Target, an HTH HARE-type domain-containing protein from Herbaspirillum huttiense (possibly a single domain of it): MNDFYVHGHTVPAELQLALIAKMQQGPFKAATIQAEACRLGIPEFSDSREPLAMRAADRIIQRERKAGNIELRRPFWVWVRK

Starting antibody Fv: VH: QVQLQESGPGLVAPSQSLSITCTVSGFSLTDYGVNWVRQPPGKGLEWLGMIKFSGTTYYNSALKSRLSISKDNSKSQVFLKMNSLHTDDTARYYCARLKNNLMDYWGQGTTVTVSS VL: DIVLTQSPASLSASVGETVTITCRASGNVFGNLAWYQQKQGKSPQLLVYYANKLADGVPSRFSGSGSGTQYSLKINSLQPDDFGSYYCQHAVNGGATFGGGTKLEIK

The two are predicted to dock like this:
């Protein structure tokens, strides 16, 4: 797992693993992962008001969906891989 | 040319309140927040609290009961108030711009001495 | 709350030497660690952010490293202007904390 970047801000691999652990705790919404990213140190906004934490959450949710690890079971995402 | 400048009372008696003003220029308080940090003589830096561009405030948990941070966006001013002063509150007080959880520009600081 | 422990508390070195200052966090800070330089009688200045990124105008002889709970600031080829105090800092969306500082003095 490699670091990724949102608007120049690094999202370290260890932080990504912690967000995945949050997904595994129960059903979640995008806002759940956004709040956890903020708690773990991703700024809520950049100096140009880009929503950094929201972008980071969306990136990791899309990645885990494409990998088959989560599914949307409206209104929630759920972890589905063992 | 981002600048921050602190203005405070210099000498304050114990049990009184401290009020310090941070005047900023080169940026808007609607775009960036401000941190407050102090440094006792010969000692390290201690974070006191912050006010975000939105007006939301956060405080050092050990000092929260004595601290209040506010701002006036139109005057480009941020205010620190600390109640119930002790001699241990003697320090140089700084304001610093909040950018992405960092403190990228600092004022020169103002010294506050708490003494009888 | 995260506690940052810096070591050493003070350090003497000569111009041209290489020094390393460390910062240990009481829990994982996920690379959200900055370093500030404070020259005597001056305000602190941001030196390194996100563990290893240099602030604008900082010479490349400064470098930051680390992950998890262990972080370091390395200063290669010390210059006279580098003497002063160094602080690590952790901040998240709603709080900040500083290490105890490291005073770097000329030998």
């Amino acid at each position: 797992m490699n670091d990724f970047y949102v608007h120049g801000h690094t999202v370290p691999a260890e932080l990504q693993l912690a967000l995945i652990a949050k997904m595994q705790q129960g059903p979640f919404k995008a806002a759940t992962i956004q709040a956890e990213a903020c708690r773990l140190g991703i700024p809520e906004f950049s100096d140009s008001r880009e929503p950094l934490a929201m972008r980071a959450a969306d990136r990791i949710i899309q990645r885990e969906r494409k990998a088959g690890n989560i599914e949307l079971r409206r209104p929630f995402w759920v972890w589905v891989r063992k | 040319q981002v600048q921050l400048q602190e203005s405070g009372p210099g000498l304050v008696a114990p049990s009184q309140s401290l009020s310090i003003t941070c005047t900023v220029s080169g940026f808007s308080l609607t775009d960036y927040g401000v941190n407050w940090v102090r440094q006792p003589p010969g000692k390290g830096l201690e974070w006191l609290g912050m006010i975000k561009f939105s007006g939301t405030t956060y405080y050092n948990s050990a000092l929260k009961s004595r601290l209040s941070i506010s701002k006036d966006n139109s005057k480009s001013q941020v205010f620190l108030k600390m109640n119930s002063l002790h001699t241990d509150d003697t320090a140089r007080y700084y304001c610093a711009r909040l950018k992405n959880n960092l403190m990228d520009y600092w004022g020169q600081g103002t010294t506050v001495t708490v003494s009888s | 709350d995260i506690v940052l422990t810096q070591s050493p508390a003070s350090l003497s070195a000569s111009v041209g030497e290489t020094v390393t200052i460390t910062c240990r966090a009481s829990g994982n800070v996920f690379g959200n660690l900055a370093w500030y330089q404070q020259k005597q009688g001056k305000s602190p200045q941001l030196l390194v952010y996100y563990a290893n990124k240099l602030a604008d105008g900082v010479p490349s002889r400064f470098s930051g490293s680390g992950s998890g709970t262990q972080y370091s600031l390395k200063i290669n080829s010390l210059q006279p202007d580098d003497f002063g105090s160094y602080y690590c800092q952790h901040a998240v969306n709603g709080g900040a904390t500083f290490g105890g500082g490291t005073k770097l003095e000329i030998k």

The modelled site included a helical patch formed by target Glu14, Leu15, Ala18 and Leu40, the neighbouring Cys38 and Arg39, and a loop running from Gly41 to Arg49. The light chain faced the helices and the start of this loop, while the heavy chain met the rest of it, including Asp47 and Arg49.

Antibody residues carry H: for the heavy chain or L: for the light chain and are numbered sequentially along each, while target residues have no prefix. Every structure and binding outcome here came from computation, not experiment. Each step was compared with the parent sequence, the best design up to that point.

## Step 1: CDR-H1, CDR-L1 and CDR-L2

H:p.Thr30Asp + H:p.Asp31Gly + L:p.Phe30Gly + L:p.Tyr50Leu gave a large predicted loss and was discarded. In the parent sequence, the backbone of H:Thr30 hydrogen-bonded to Arg49, and H:Asp31 formed a salt bridge with that arginine. L:Phe30 covered the helical patch, and L:Tyr50 rested against His9. The variant could not be placed reliably on the target. Glycine offers neither a charge nor a packing surface, but the combination left the responsible mutation unidentified.

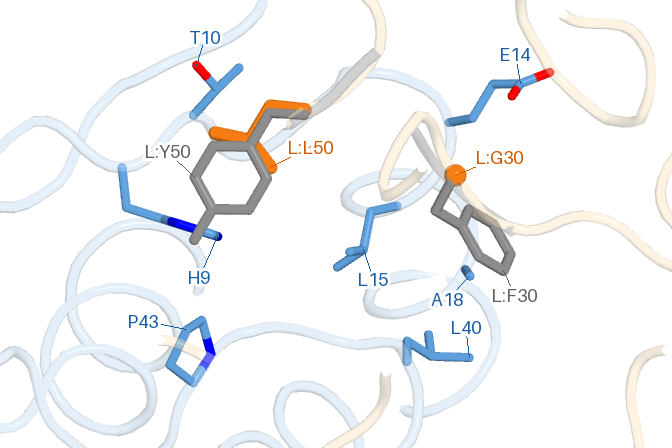
L:p.Phe30Gly + L:p.Tyr50Leu is overlaid on the parent pose near target His9, Leu15 and Leu40, with old side chains gray, new ones orange and target residues blue. Only one of the repeated predictions is pictured each time, with dashes for its possible hydrogen bonds; the text counts only contacts that most of the models share.

## Step 2: CDR-H2 and CDR-L3

H:p.Phe53Trp + L:p.Val92Ile + L:p.Asn93Gln + L:p.Gly94Phe ranked better and became the parent sequence. H:Trp53 lay against Phe45 and Arg49, and L:Ile92 against Gly41, as their predecessors had. L:Gln93 kept the contact with Cys38 and added a hydrogen bond to the Glu44 backbone. Where L:Gly94 had made no lasting contact, phenylalanine now reached Cys38 and Arg39. The larger side chains plausibly filled the interface better, although this step could not apportion the credit.

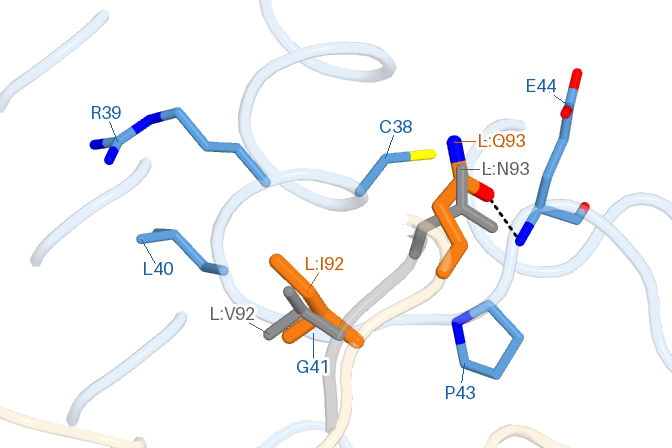
L:p.Val92Ile + L:p.Asn93Gln is shown beside target Cys38, Gly41 and Glu44.

## Step 3: H:Lys99 and L:Phe30

Predicted binding was far weaker with H:p.Lys99Gln + L:p.Phe30Leu, so neither mutation was kept. H:Lys99 had packed against Asp47 and formed a salt bridge that neutral glutamine cannot make. Leucine took away the aromatic ring over the helical patch. Either change could have mattered, and no dependable model of the complex emerged.

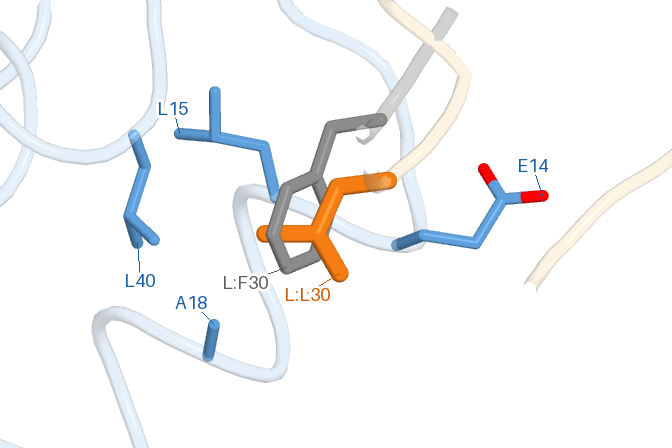
L:p.Phe30Leu is shown with target Glu14, Leu15, Ala18 and Leu40.

## Step 4: L:Tyr50

L:p.Tyr50Gly left predicted binding essentially unchanged, and the parent sequence was retained. The tyrosine had both packed against His9 and hydrogen-bonded to it, whereas glycine made no persistent target contact. The His9 interaction therefore appeared to contribute little overall. A visible hydrogen bond can be worth little when water would satisfy the same groups.

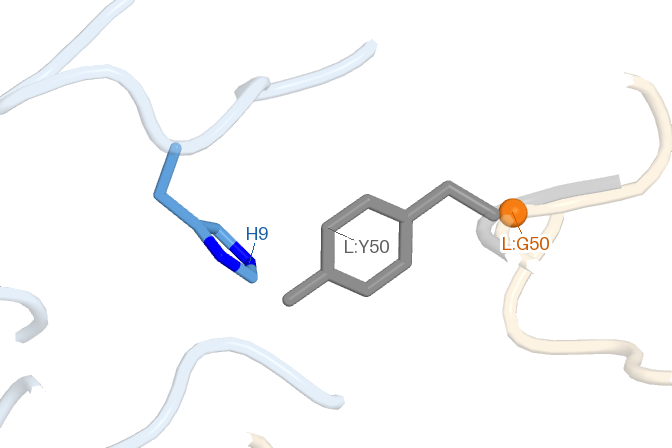
L:p.Tyr50Gly is shown next to target His9.

## Step 5: Mutations in both chains

H:p.Tyr32Arg + H:p.Asn101Arg + L:p.Tyr50Ala + L:p.Phe94Gln underperformed in silico and was dropped. H:Arg32 kept the packing against Asp47 and added a salt bridge. H:Asn101 had only grazed Gly41 and Pro43, but arginine packed against both and hydrogen-bonded to the backbones of Gly41 and Ile42.

Meanwhile, L:Ala50 lost His9, L:Gln94 lost Cys38 and Arg39, and L:Ile92 no longer rested on Gly41. L:Gln93 exchanged its bond to the Glu44 backbone for another to that residue. Since removing the L:Tyr50 side chain had been neutral, poorer CDR-L3 packing or the cost of accommodating the arginines seemed a likelier cause.

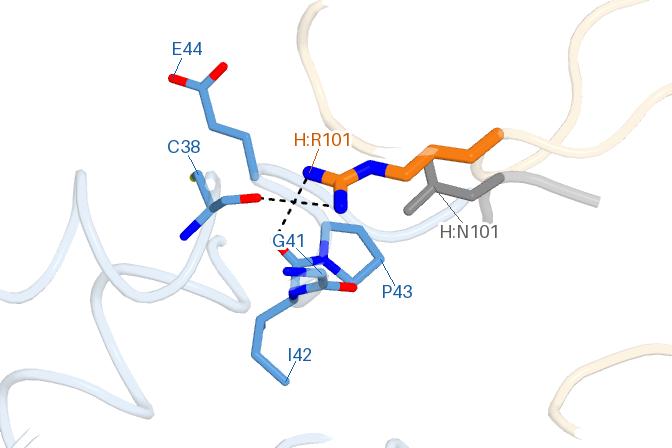
H:p.Asn101Arg is shown alongside target Gly41, Ile42 and Pro43.

## Step 6: L:Lys53 and L:Ile92

L:p.Lys53Tyr + L:p.Ile92Leu was predicted to destabilize the complex severely and was not adopted. L:Lys53 had only brushed Thr10, while L:Ile92 had sat against Gly41. One mutation replaced a charge with a ring, and the other moved a side-chain branch point. With no trustworthy pose for the variant, the contacts did not explain so large a loss.

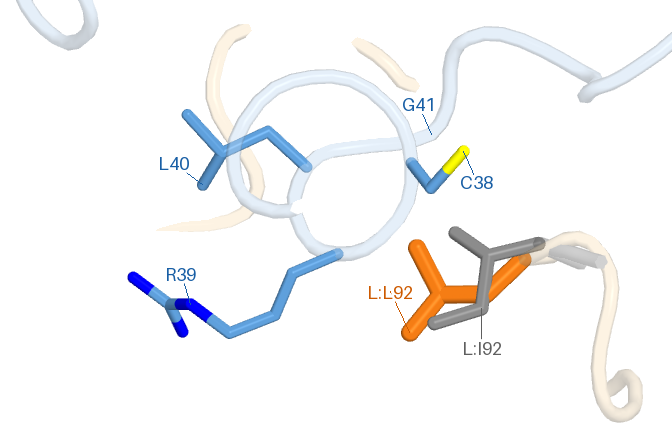
L:p.Ile92Leu is shown near target Cys38, Arg39, Leu40 and Gly41.

## Step 7: H:Asn100 and L:Asn28

H:p.Asn100Tyr + L:p.Asn28His ranked far worse, leaving the parent sequence in place. Both asparagines had made only glancing contacts, H:Asn100 with Pro43, Phe45, Ser46 and Asp47, and L:Asn28 with Glu14. The variant's position on the target was uncertain. Tyrosine may have been too bulky so close to the target loop, since light contact need not mean spare room, but the histidine could also have contributed.

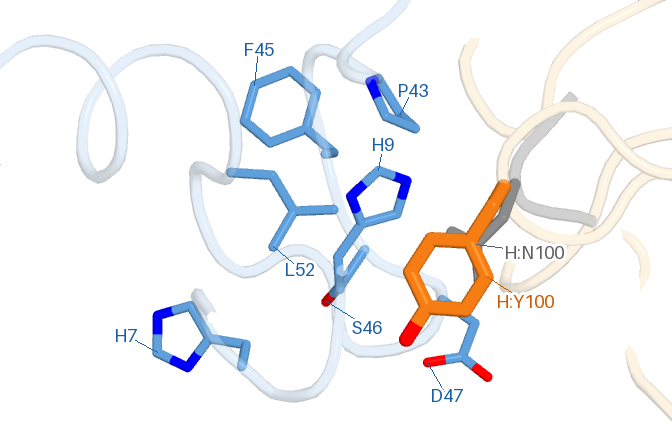
H:p.Asn100Tyr is shown among target Pro43, Phe45, Ser46 and Asp47.

## Step 8: L:Phe30

On its own, L:p.Phe30Leu produced a large predicted loss and was rejected. Phenylalanine had spanned Glu14, Leu15, Ala18 and Leu40, and with leucine no reliable binding geometry was found. Hydrophobicity alone seemed insufficient, suggesting that the patch needed a broad, flat ring. This mutation could also have accounted for step 3, which left the importance of H:Lys99 unresolved.

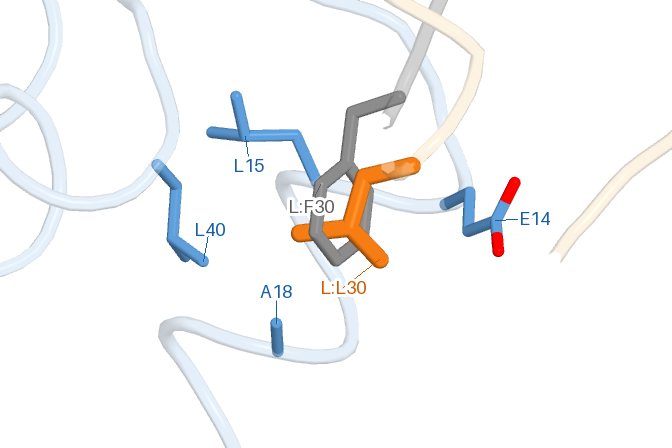
L:p.Phe30Leu is shown facing target Glu14, Leu15, Ala18 and Leu40.

## Step 9: CDR-H1, CDR-H3 and CDR-L3

With H:p.Thr30Ile + H:p.Asn101Gly + L:p.Ile92Leu + L:p.Phe94Met, predicted binding was weaker, and the parent sequence stood. H:Ile30 preserved the hydrogen bond to Arg49, which used the antibody backbone, while H:Gly101 gave up faint contacts with Gly41 and Pro43. L:Leu92 left Gly41 and merely skimmed Arg39, and L:Met94 held Arg39 but not Cys38.

Elsewhere, L:Gln93 lost Cys38 and its bond to the Glu44 backbone, and H:Tyr32 lost Asp47. New packing against Pro43 by H:Asn100 and L:Gln93 apparently did not compensate. The pattern suggested that even swaps between hydrophobic residues could disturb the fit of CDR-L3.

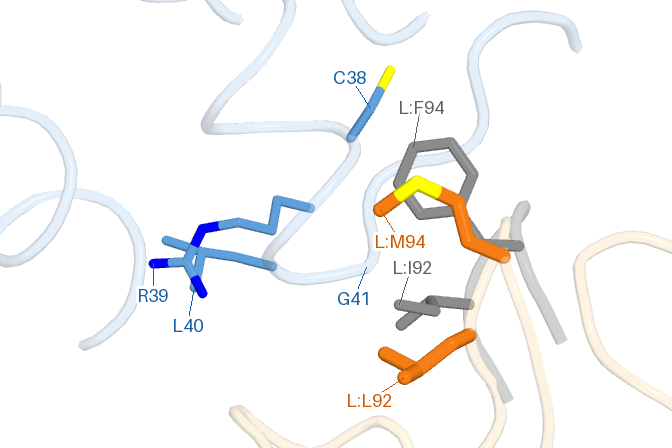
L:p.Ile92Leu + L:p.Phe94Met is shown with target Cys38, Arg39 and Gly41.

## Step 10: L:Asn32 and L:Phe94

L:p.Asn32Ser + L:p.Phe94Pro ranked worse and was set aside. Serine kept the hydrogen bond to the Leu40 backbone but lacked asparagine's packing against Gly41. Proline made no sustained contact where L:Phe94 had met Cys38 and Arg39. Nearby, L:Phe30 lost Leu15, L:Ile92 lost Gly41, and L:Gln93 lost Cys38.

The heavy chain gained hydrogen bonds from H:Tyr32 to Asp47 and from H:Asn101 to the Gly41 backbone, and H:Asn100 settled against Pro43. As in step 5, added polar contacts did not seem to repay lost light-chain packing.

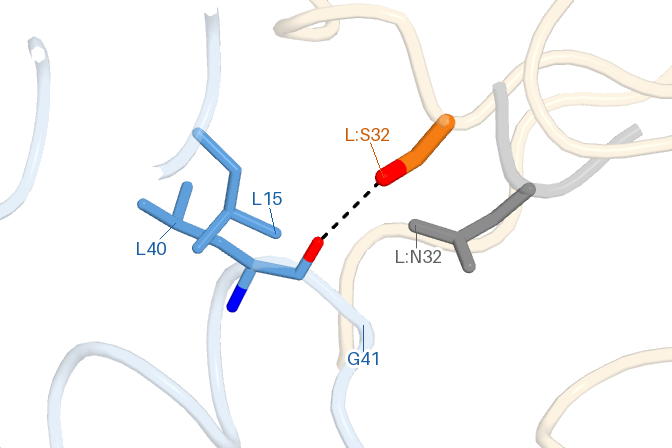
L:p.Asn32Ser is shown beside target Leu15, Leu40 and Gly41.

## Step 11: L:Phe30 and L:Phe94

L:p.Phe30Tyr + L:p.Phe94Tyr brought a predicted loss and was not carried forward. L:Tyr30 still covered the whole helical patch, consistent with a preference for a ring there. L:Tyr94, however, had only marginal contact with Cys38 and Arg39, while H:Asn101 gained a bond to the Gly41 backbone. A hydroxyl group adds length and is costly to bury without a partner, which might have hurt at either position.

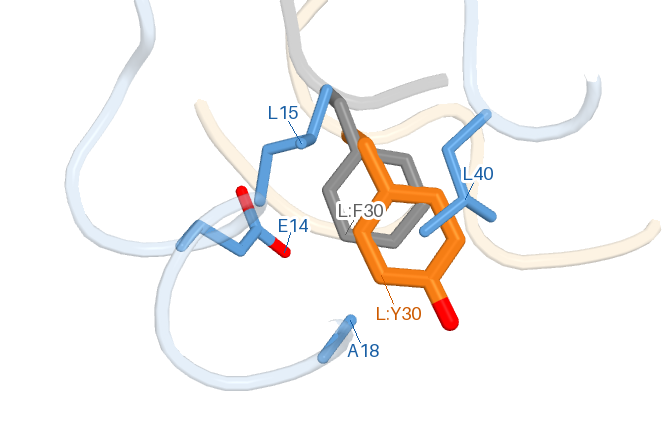
L:p.Phe30Tyr is shown with target Glu14, Leu15, Ala18 and Leu40.

## Step 12: L:Ile92 and L:Gln93

L:p.Ile92Tyr + L:p.Gln93Lys underperformed in silico by a wide margin and was discarded. The parent residues had packed against Gly41 and Cys38, respectively, with L:Gln93 also bonding to the Glu44 backbone. No convincing pose was obtained for the variant. Tyrosine may have crowded Gly41, or a charged lysine may have been a poor substitute for the neutral amide.

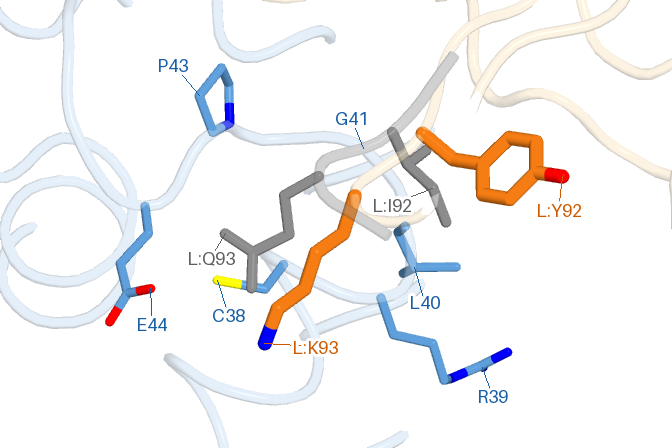
L:p.Ile92Tyr + L:p.Gln93Lys is shown near target Cys38, Gly41 and Glu44.

## Step 13: H:Asp31 and L:Tyr50

H:p.Asp31Gln + L:p.Tyr50Phe outperformed the parent sequence in silico and replaced it. The salt bridge from H:Asp31 to Arg49 gave way to slight contacts between glutamine and both Asp47 and Arg49. L:Phe50 lost the tyrosine's interactions with His9 and had no consistent partner in this model. These contacts did not explain the gain. A lower cost of stripping water from the binder was one possibility.

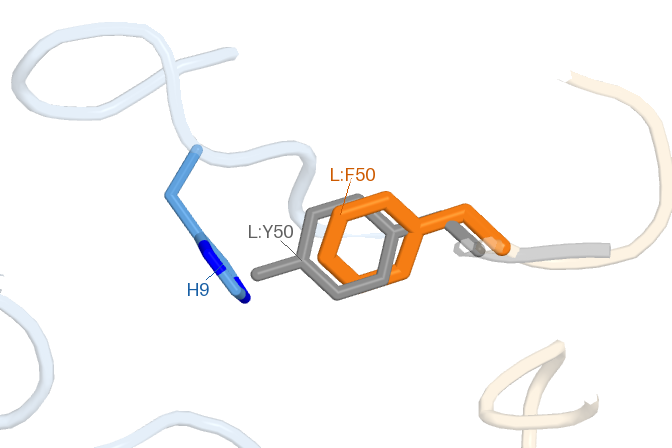
L:p.Tyr50Phe is shown next to target His9.

## Step 14: L:Phe30

L:p.Phe30Asn made predicted binding far weaker, so phenylalanine stayed. A small polar amide replaced the ring that had covered Glu14, Leu15, Ala18 and Leu40, and the complex could no longer be modelled with confidence. Together with the leucine result, this pointed to a need for aromatic surface on this largely nonpolar patch.

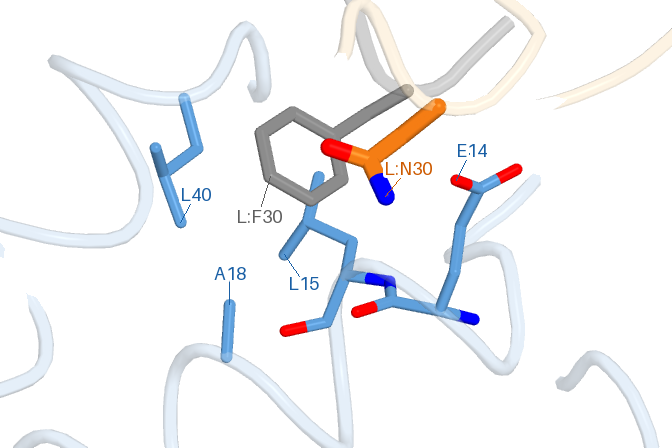
L:p.Phe30Asn is overlaid on the parent pose with target Glu14, Leu15, Ala18 and Leu40.

## Step 15: L:Gln93

The reversion L:p.Gln93Asn ranked worse and was not kept. Glutamine had packed against Cys38 and bonded to the Glu44 backbone. Asparagine instead packed against Pro43 and hydrogen-bonded to the backbones of Cys38, Ile42 and Glu44, while H:Lys99 regained a salt bridge with Asp47. The richer polar network did not account for the loss. Glutamine's extra methylene may have allowed a more relaxed fit.

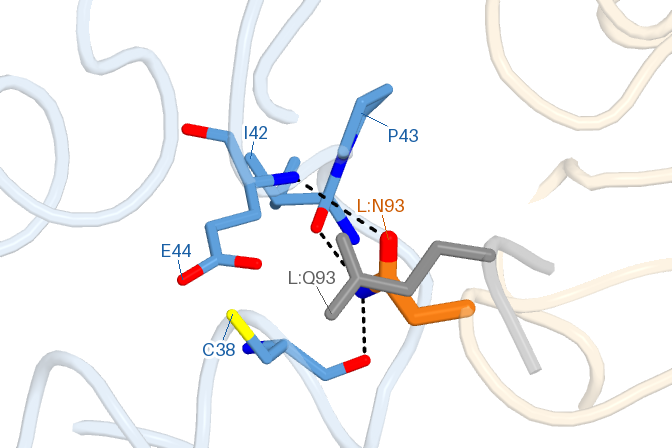
L:p.Gln93Asn is shown among target Cys38, Ile42, Pro43 and Glu44.

## Step 16: L:Gly31

L:p.Gly31Ser was predicted to stabilize the complex and entered the parent sequence. Neither residue made lasting contact with the target, so the effect was presumably indirect. Serine allows fewer backbone conformations than glycine and may have steadied the loop between L:Phe30 and L:Asn32.

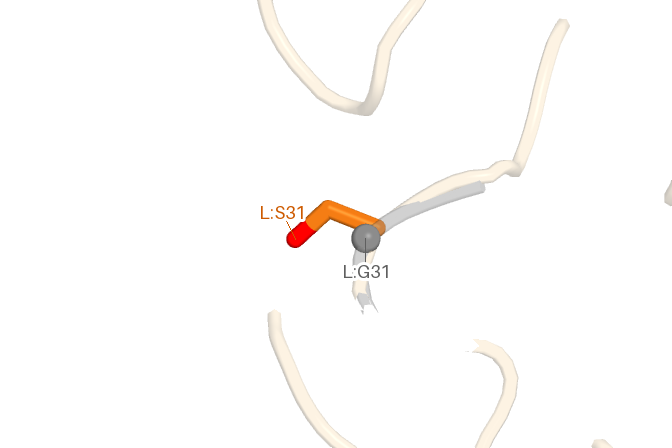
L:p.Gly31Ser is shown with no target residue close enough to be drawn.

## The resulting design and the target's preferences

The design from step 16 was the best overall and ranked far better than the start. It carried H:p.Asp31Gln + H:p.Phe53Trp + L:p.Gly31Ser + L:p.Tyr50Phe + L:p.Val92Ile + L:p.Asn93Gln + L:p.Gly94Phe.

Final sequence: VH: QVQLQESGPGLVAPSQSLSITCTVSGFSLTQYGVNWVRQPPGKGLEWLGMIKWSGTTYYNSALKSRLSISKDNSKSQVFLKMNSLHTDDTARYYCARLKNNLMDYWGQGTTVTVSS VL: DIVLTQSPASLSASVGETVTITCRASGNVFSNLAWYQQKQGKSPQLLVYFANKLADGVPSRFSGSGSGTQYSLKINSLQPDDFGSYYCQHAIQFGATFGGGTKLEIK

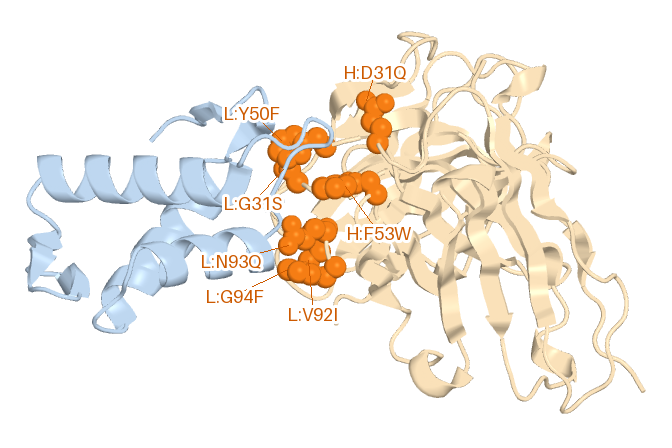
The whole final complex is shown with the target pale blue, the binder pale orange and side chains that differ from the start as orange spheres.

The final interface was modelled with confidence. The predictions most clearly favored phenylalanine at L:30, spread over Glu14, Leu15, Ala18 and Leu40. Beside it they favored serine over glycine at L:31, while L:Asn32 supplied a hydrogen bond to the Leu40 backbone. In CDR-L3 they favored a branched hydrophobic residue, a long neutral amide and an aromatic ring: L:Ile92 on Gly41, L:Gln93 on Pro43 and bonded to the Glu44 backbone, and L:Phe94 on Cys38. Of that trio, only the glutamine was tested alone.

On the heavy chain, the favored design met charged target residues with rings and backbone groups. H:Trp53 and the H:Thr30 backbone engaged Arg49, while H:Tyr32 and the H:Asn100 backbone engaged Asp47. On the light chain, L:Phe50 ended up against Thr10 and Pro12, although that position had earlier tolerated glycine.

The predictions argued most strongly against leucine or asparagine at L:30. Less directly, they disfavored combinations that replaced L:Ile92 or L:Phe94, or put tyrosine at H:100. Overall, they favored preserving close aromatic and hydrophobic packing by the light chain over trading it for extra hydrogen bonds or salt bridges.